Client: My target is a NIPSNAP domain-containing protein from Pseudomonadota.

Its sequence is: MPAVVVQYVSKPRPGSSLETIMQISKEAAALWRKHGAEVSYWSVVGGEIGNLVFVVRFESFETYGRCMSAIAADPATMEWQAKRLKAGQAEWVRANTAFEIEI

My starting nanobody is: QLQLVESGGGLVQAGGSLRLSCTASGSAEAWGWFRQGPGKEREFVAYIVGRDGKTYYADSVKGRFTISRDNAKNTLYLQMNSLKSEDTAVYYCAAMRSVGRGQFDVWGKGTRVTVSS

Folding the sequences together gives this model.
Amino acid sequence: MPAVVVQYVSKPRPGSSLETIMQISKEAAALWRKHGAEVSYWSVVGGEIGNLVFVVRFESFETYGRCMSAIAADPATMEWQAKRLKAGQAEWVRANTAFEIEI
Amino acid sequence: QLQLVESGGGLVQAGGSLRLSCTASGSAEAWGWFRQGPGKEREFVAYIVGRDGKTYYADSVKGRFTISRDNAKNTLYLQMNSLKSEDTAVYYCAAMRSVGRGQFDVWGKGTRVTVSS
């Protein structure tokens, strides 16, 4: 069964605080991990330089479906969204969902 | 296909009140208001969660603005009281179709609010 990833791409706003961005992102990572997802955080150093990529990885579409449903049902998700929006530190650019193609 | 249409913007004196409306053509998991003032980036104002009705506000509007939703009319409201010149902006209605995707991904065209001193 193919692995699935979701990539949340954001762009730090001018004058933003890396410390604040990291704190908010660590809370998101804890929330995803609570629901069984693997999380990694990436800084883009080529192409859209300075953008941040929050990557959530699932072993399968079944795990993806269960975790996405659990995240949607968890009250902490919308509490976290409010914190992120109030802090205003980064612009959300796009989200991608992809599955692994074996080569 | 979810569409959002704002109304209720206009010119108002500082200290006054105004109520914005946003009619939705479908359902979403959360609805919100954002605004963009002259020379500023778009900023969060408030949102309401569809499932449990919880509301969240930016610090700059808390206590003065109230977000609400009429499910029967599929209409989102923003009651704005004690308006200040800093509240002058284009106000956008937005919807989050999926909480798991984590983004307000449907947007209205906006309605202009001008607060004169």

What does the site look like?

Consultant: It is mostly a helical stretch, target M68 to K86, beside strand residues including target Y8 and W92. All structures and binding outcomes here are computed rather than measured. Numbering is sequential along each chain, not by an antibody scheme, and residues are the nanobody's unless we call them the target's.

Client: Take E29->T, R101->L, G102->E and F104->L together. E29 grazes target A72, and R101 grazes target Y8, M68 and W92. The G102 backbone hydrogen-bonds to target Q81, and F104 rests on target L85. Does binding rise?

Consultant: No, it is predicted to fall steeply, so the starting design remains our baseline, the best so far. No reliable pose emerges, and this variant cannot separate the four effects.

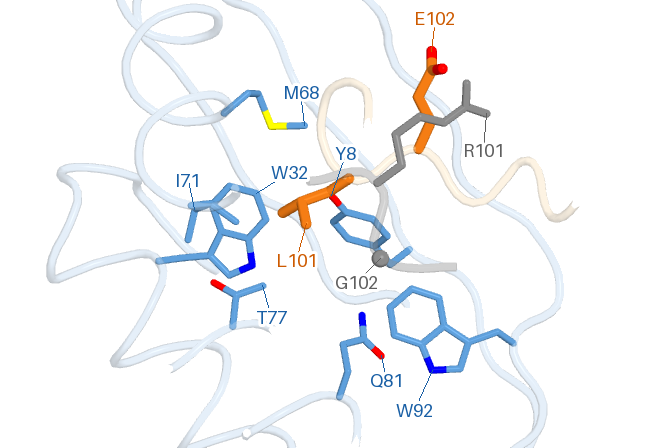
R101->L and G102->E are overlaid on the baseline pose near target Y8, Q81 and W92, with old side chains gray, new ones orange and target residues blue. Only one of the repeated predictions is pictured each time, with dashes for its possible hydrogen bonds; only those that persist from model to model count as bonds in the text.

Client: M96 lies against target M78 and Q81. How does M96->D compare with the baseline in affinity?

Consultant: It falls far short in the prediction, with no dependable placement. Aspartate probably puts a charge where a greasy side chain covered the target's methionine.

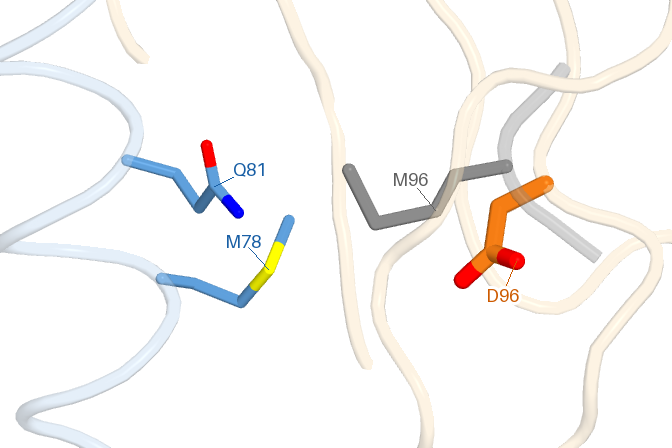
M96->D is overlaid on the baseline pose beside target M78 and Q81.

Client: Y47 hydrogen-bonds to the backbone of target M78 and A82, and presses against both, plus target Q81 and L85. What is your verdict on Y47->N?

Consultant: Unfavourable; modelled binding drops sharply and the pose is uncertain. Asparagine can form hydrogen bonds, but likely lacks the reach and broad ring to span this helix face.

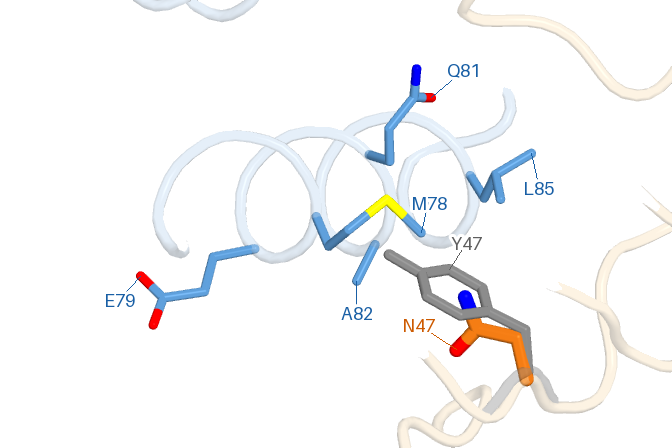
Y47->N is overlaid on the baseline pose near target M78, A82 and L85.

Client: Q103 leans on target W92. How would you describe the impact of Q103->I?

Consultant: Strongly negative, most likely, with no convincing complex predicted. A tryptophan neighbour might seem to invite a hydrophobe, but isoleucine may branch awkwardly here or remove useful polarity.

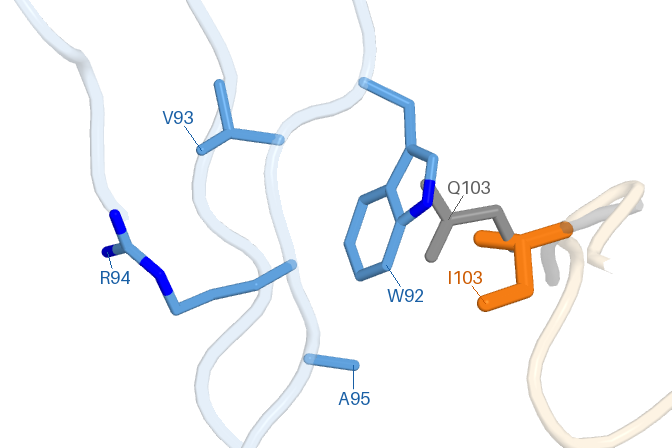
Q103->I is shown beside target W92 through A95.

Client: R51 touches target A73 and hydrogen-bonds to its backbone. Is R51->K an upgrade?

Consultant: No, it is a large predicted downgrade, without a settled pose. Lysine keeps the charge, so arginine's reach or its flat, hydrogen-bonding guanidinium group may be what matters.

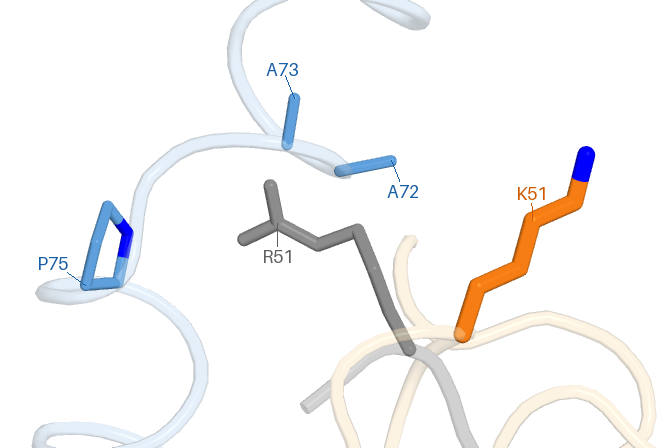
R51->K is shown near target A72, A73 and P75.

Client: Return to M96, against target M78 and Q81. Determine whether binding rises after M96->V.

Consultant: No, computed binding falls heavily, and the docking is unreliable. Being hydrophobic seems insufficient: valine, like aspartate, is probably too short to fill methionine's space.

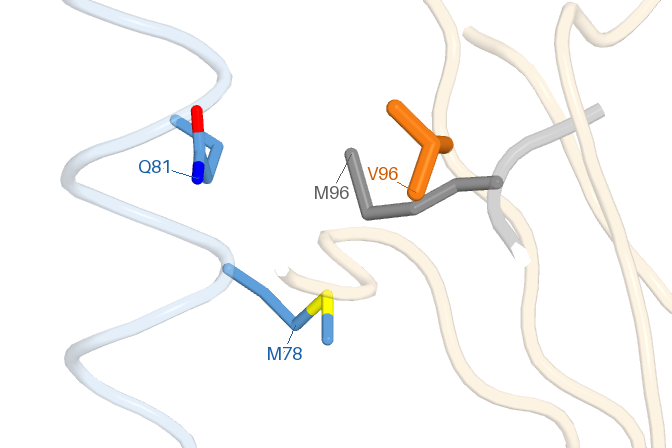
M96->V appears with target M78 and Q81.

Client: G102 bonds through its backbone to target Q81. How does G102->E alone compare with the baseline?

Consultant: It matches closely in predicted affinity, so it is not kept. The hydrogen bond survives, presumably because it needs no particular side chain. This suggests that the earlier four-substitution loss involves the other changes.

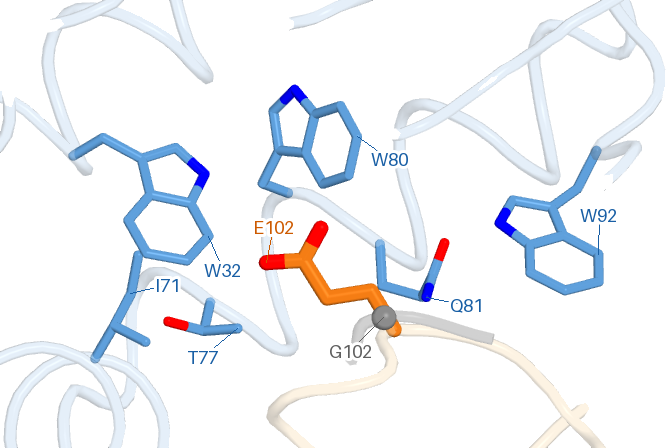
G102->E appears among target T77, W80, Q81 and W92.

Client: F104 sits against target L85. What verdict would you give F104->P?

Consultant: Unfavourable; expected binding goes far down, with no trustworthy pose. Proline removes the aromatic surface that meets the leucine and may also distort the loop.

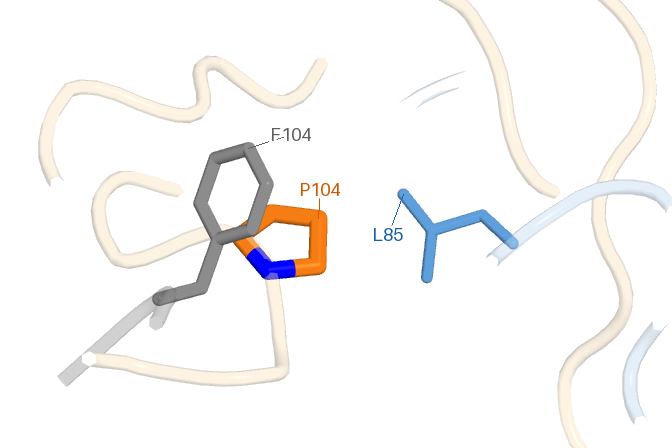
F104->P is drawn beside target L85.

Client: What impact does Q103->D have, where the glutamine contacts target W92?

Consultant: Positive, according to the prediction, and it becomes the baseline. D103 keeps that contact and adds a salt bridge to target R84, although E41 stops packing against target R13. The new charge pair plausibly explains the gain.

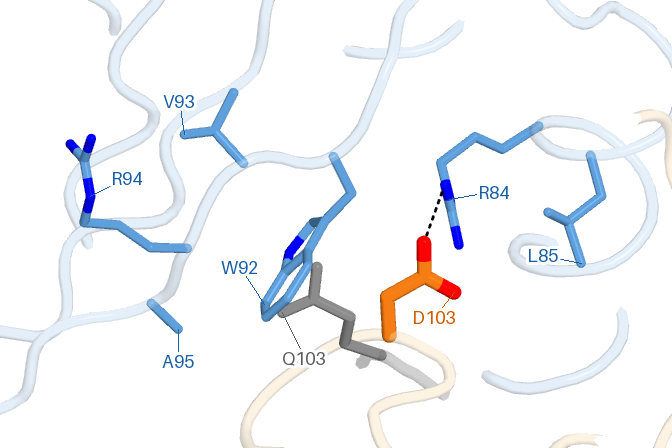
Q103->D is drawn with target R84, L85 and W92.

Client: Now R51 touches target A73 and bonds to the backbone of target A72. V99 meets target T77 and M78, the G100 backbone bonds to target Y8, and D103 engages target R84 and W92. Is combining R51->N, V99->I, G100->K and D103->A an upgrade?

Consultant: No, it is a severe modelled downgrade, leaving the pose unresolved. Alanine cannot keep the salt bridge and asparagine lacks arginine's reach, but no single substitution can be blamed.

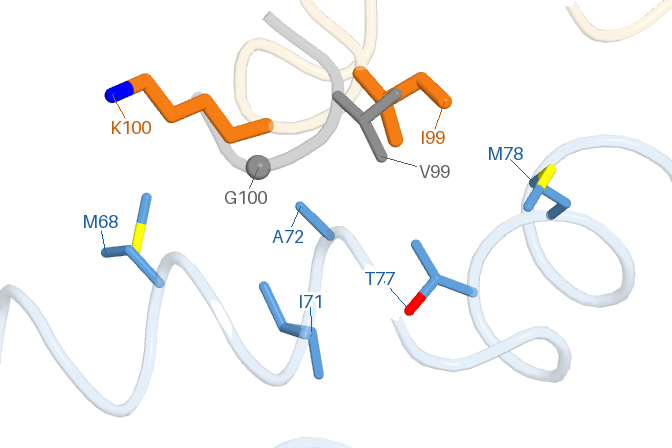
V99->I and G100->K are shown near target M68, A72, T77 and M78.

Client: A30 grazes target M78, V49 rests on it, Y47 grips target M78, Q81, A82 and L85, and Y56 covers target M78, E79 and A82. Does binding rise with A30->M, Y47->R, V49->Y and Y56->H?

Consultant: No, it is predicted to plunge, and no clear arrangement emerges. All four positions surround target M78, so together the changes probably spoil the fit around it.

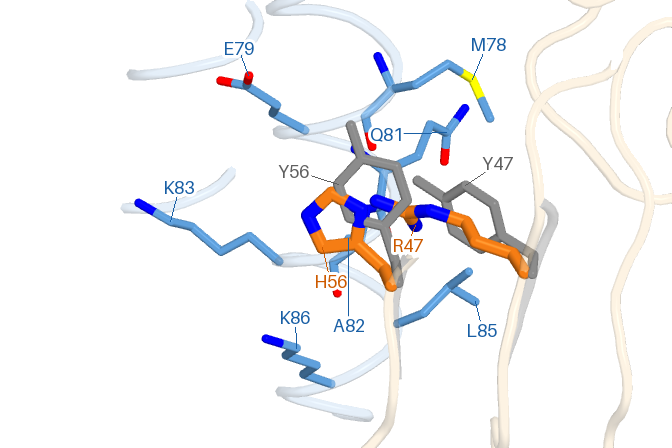
Y47->R and Y56->H are overlaid on the baseline pose near target M78, E79, A82 and L85.

Client: A30 only brushes target M78. How does A30->D measure up?

Consultant: It falls far below the baseline in computed affinity, with no credible pose. So faint a contact hardly explains that; perhaps a charge is poorly tolerated near the methionine, or the loop changes shape.

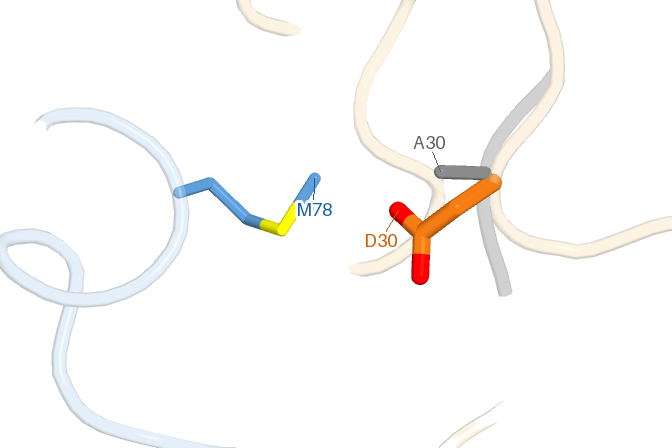
A30->D is overlaid on the baseline pose beside target M78.

Client: What is your verdict on R51->F, replacing the arginine that reaches target A72 and A73?

Consultant: Very unfavourable for predicted binding, and the placement is doubtful. A phenyl ring cannot donate a hydrogen bond to the target backbone, which again suggests a specific role for arginine.

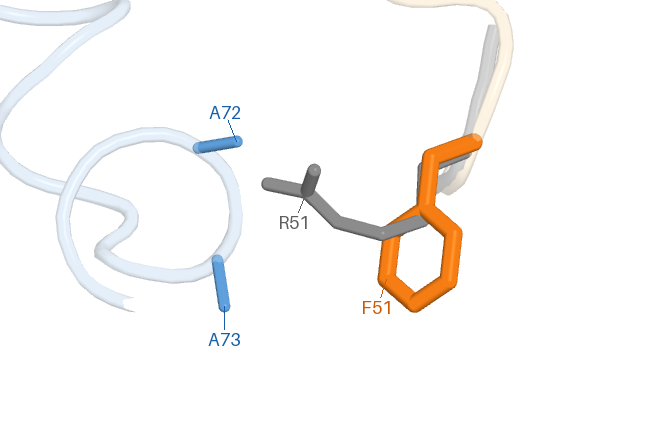
R51->F is overlaid on the baseline pose beside target A72 and A73.

Client: How would you describe the impact of F104->S, at the contact with target L85?

Consultant: Heavily negative, most likely; the modelled complex is unreliable. Serine lacks proline's backbone constraint yet also fares badly, pointing to the missing ring as the shared cause.

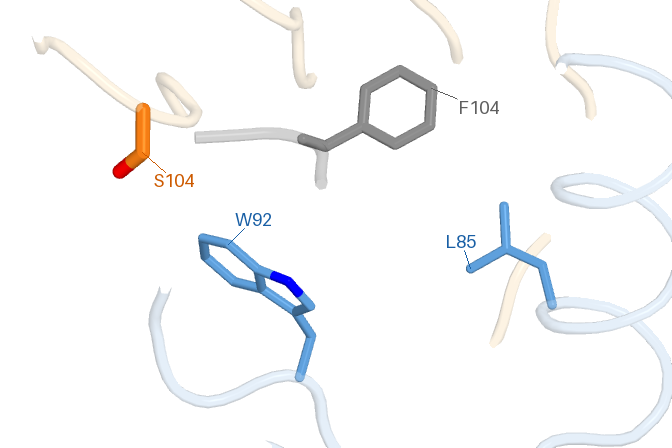
F104->S is overlaid on the baseline pose near target L85 and W92.

Client: V49 contacts target M78, R51 reaches target A72 and A73, G102 now skims target Y8, Q81 and W92, and D103 engages target R84 and W92. Are V49->Y, R51->K, G102->L and D103->N jointly an upgrade?

Consultant: No, they are a major predicted downgrade, with no secure pose. R51->K is damaging alone in the starting design and could suffice, so this says little about the others.

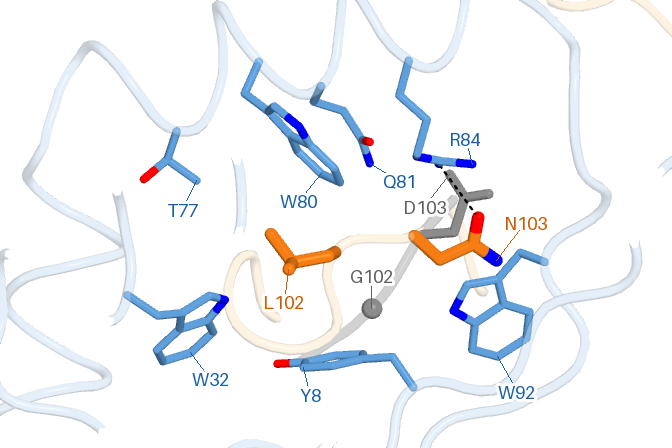
G102->L and D103->N appear near target Y8, Q81, R84 and W92.

Client: R101 lightly touches target Y8, M68, W92, A95 and T97. Determine whether binding rises after R101->N.

Consultant: Yes, predicted binding rises, and N101 joins D103 in the baseline. Its backbone hydrogen-bonds to target W92, while M96 picks up contact with target Q81. The smaller residue may help this version of the loop settle against the strand.

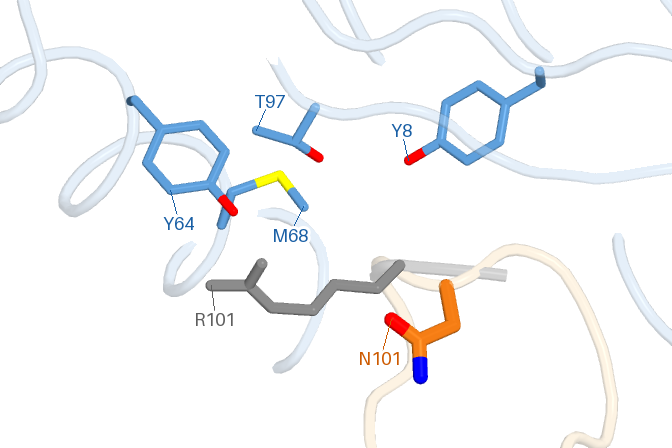
R101->N appears near target Y8, M68 and T97.

Client: G100 makes a backbone hydrogen bond to target Y8. How does G100->L compare with the new baseline?

Consultant: It is about level in modelled affinity, so the baseline stands. Leucine keeps the bond and reaches target M68, I71 and A72, while D103 gains packing against target R84. However, R51 loses its packing against target A73, and M96 against target M78 and Q81. The gains and losses may cancel.

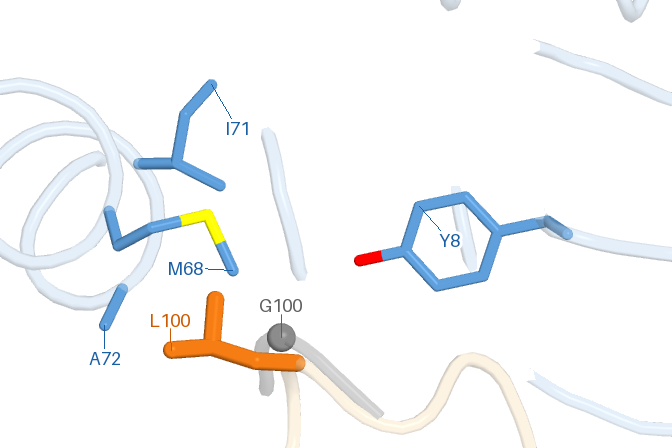
G100->L is drawn with target Y8, M68, I71 and A72.

Client: E29 grazes target A72, the G100 and N101 backbones bond to target Y8 and W92 respectively, and D103 engages target R84 and W92. What verdict would you give E29->D, G100->L, N101->R and D103->N together?

Consultant: Favourable; computed binding goes up, and all four carry forward. Both backbone bonds persist, L100 covers target M68 and A72, and R101 and N103 lie against target W92. D29 only skims target M78.

The salt bridge to target R84 goes, as do M96's packing and G102's bond to target Q81. The added packing may outweigh these losses, but no substitution earns the credit alone. Evidently the backbone bond at position 101 does not require asparagine.

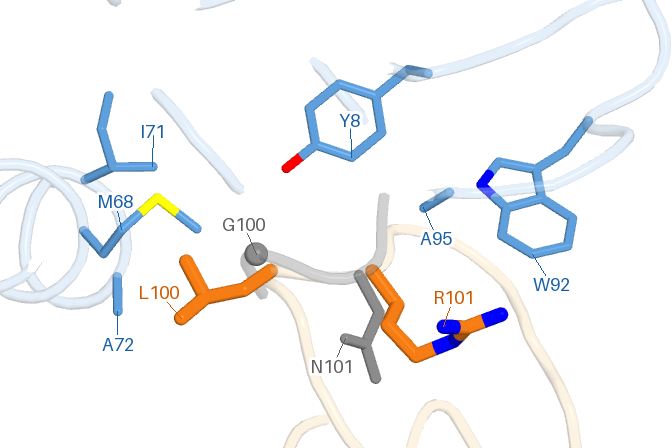
G100->L and N101->R are drawn near target Y8, M68, A72 and W92.

Client: W31 has no consistent contact with the target. Is W31->L an upgrade?

Consultant: Yes, it is a predicted upgrade and becomes the baseline. L31 makes no lasting contact either, but M96 again meets target M78 and Q81. The effect seems indirect, perhaps because a smaller side chain lets the loops repack.

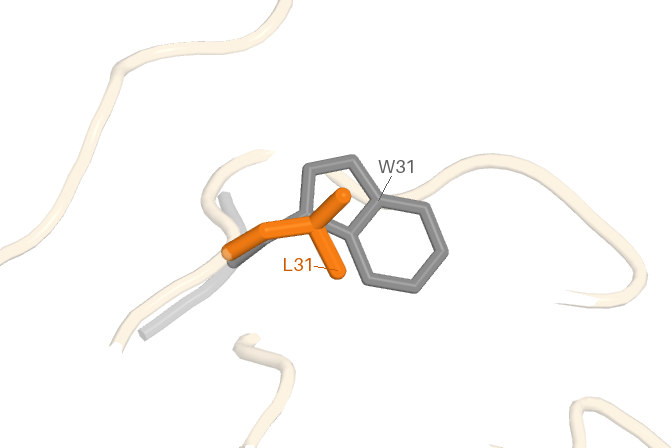
W31->L is shown with no target residue close enough to draw.

Client: Which design is best overall?

Consultant: That last variant, whose sequence is: QLQLVESGGGLVQAGGSLRLSCTASGSADALGWFRQGPGKEREFVAYIVGRDGKTYYADSVKGRFTISRDNAKNTLYLQMNSLKSEDTAVYYCAAMRSVLRGNFDVWGKGTRVTVSS

It differs from the start by E29->D, W31->L, G100->L and Q103->N, and is predicted to bind far better, with a confidently modelled interface.

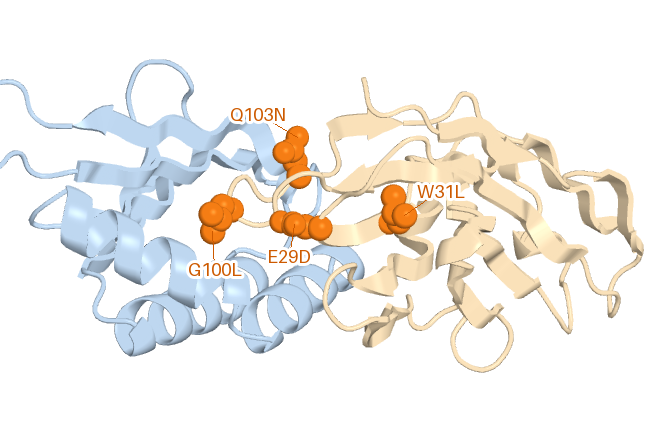
The whole final complex shows the target in pale blue, the nanobody in pale orange and the side chains changed from the start as orange spheres.

Client: What does this target want from a binder?

Consultant: The predictions favour hydrophobic and aromatic cover along its helix. Y47 supplies both a ring and hydrogen bonds to the target backbone, and surrounds target M78 together with A30, V49, Y56, V99 and the long, flexible M96. F34, F44 and F104 cover target L85, and arginine is preferred at position 51, beside target A73.

Toward the strands, they favour backbone hydrogen bonds from positions 100 and 101 to target Y8 and W92, and a short polar residue, aspartate or asparagine, at 103. L100 reaches the patch around target M68, though it features in a gain only alongside other changes. Behind the interface, leucine is preferred over tryptophan at 31.

They argue against aspartate at 30, short side chains at 96, isoleucine at 103, losing the rings at 47 or 104, and replacing R51, even with lysine.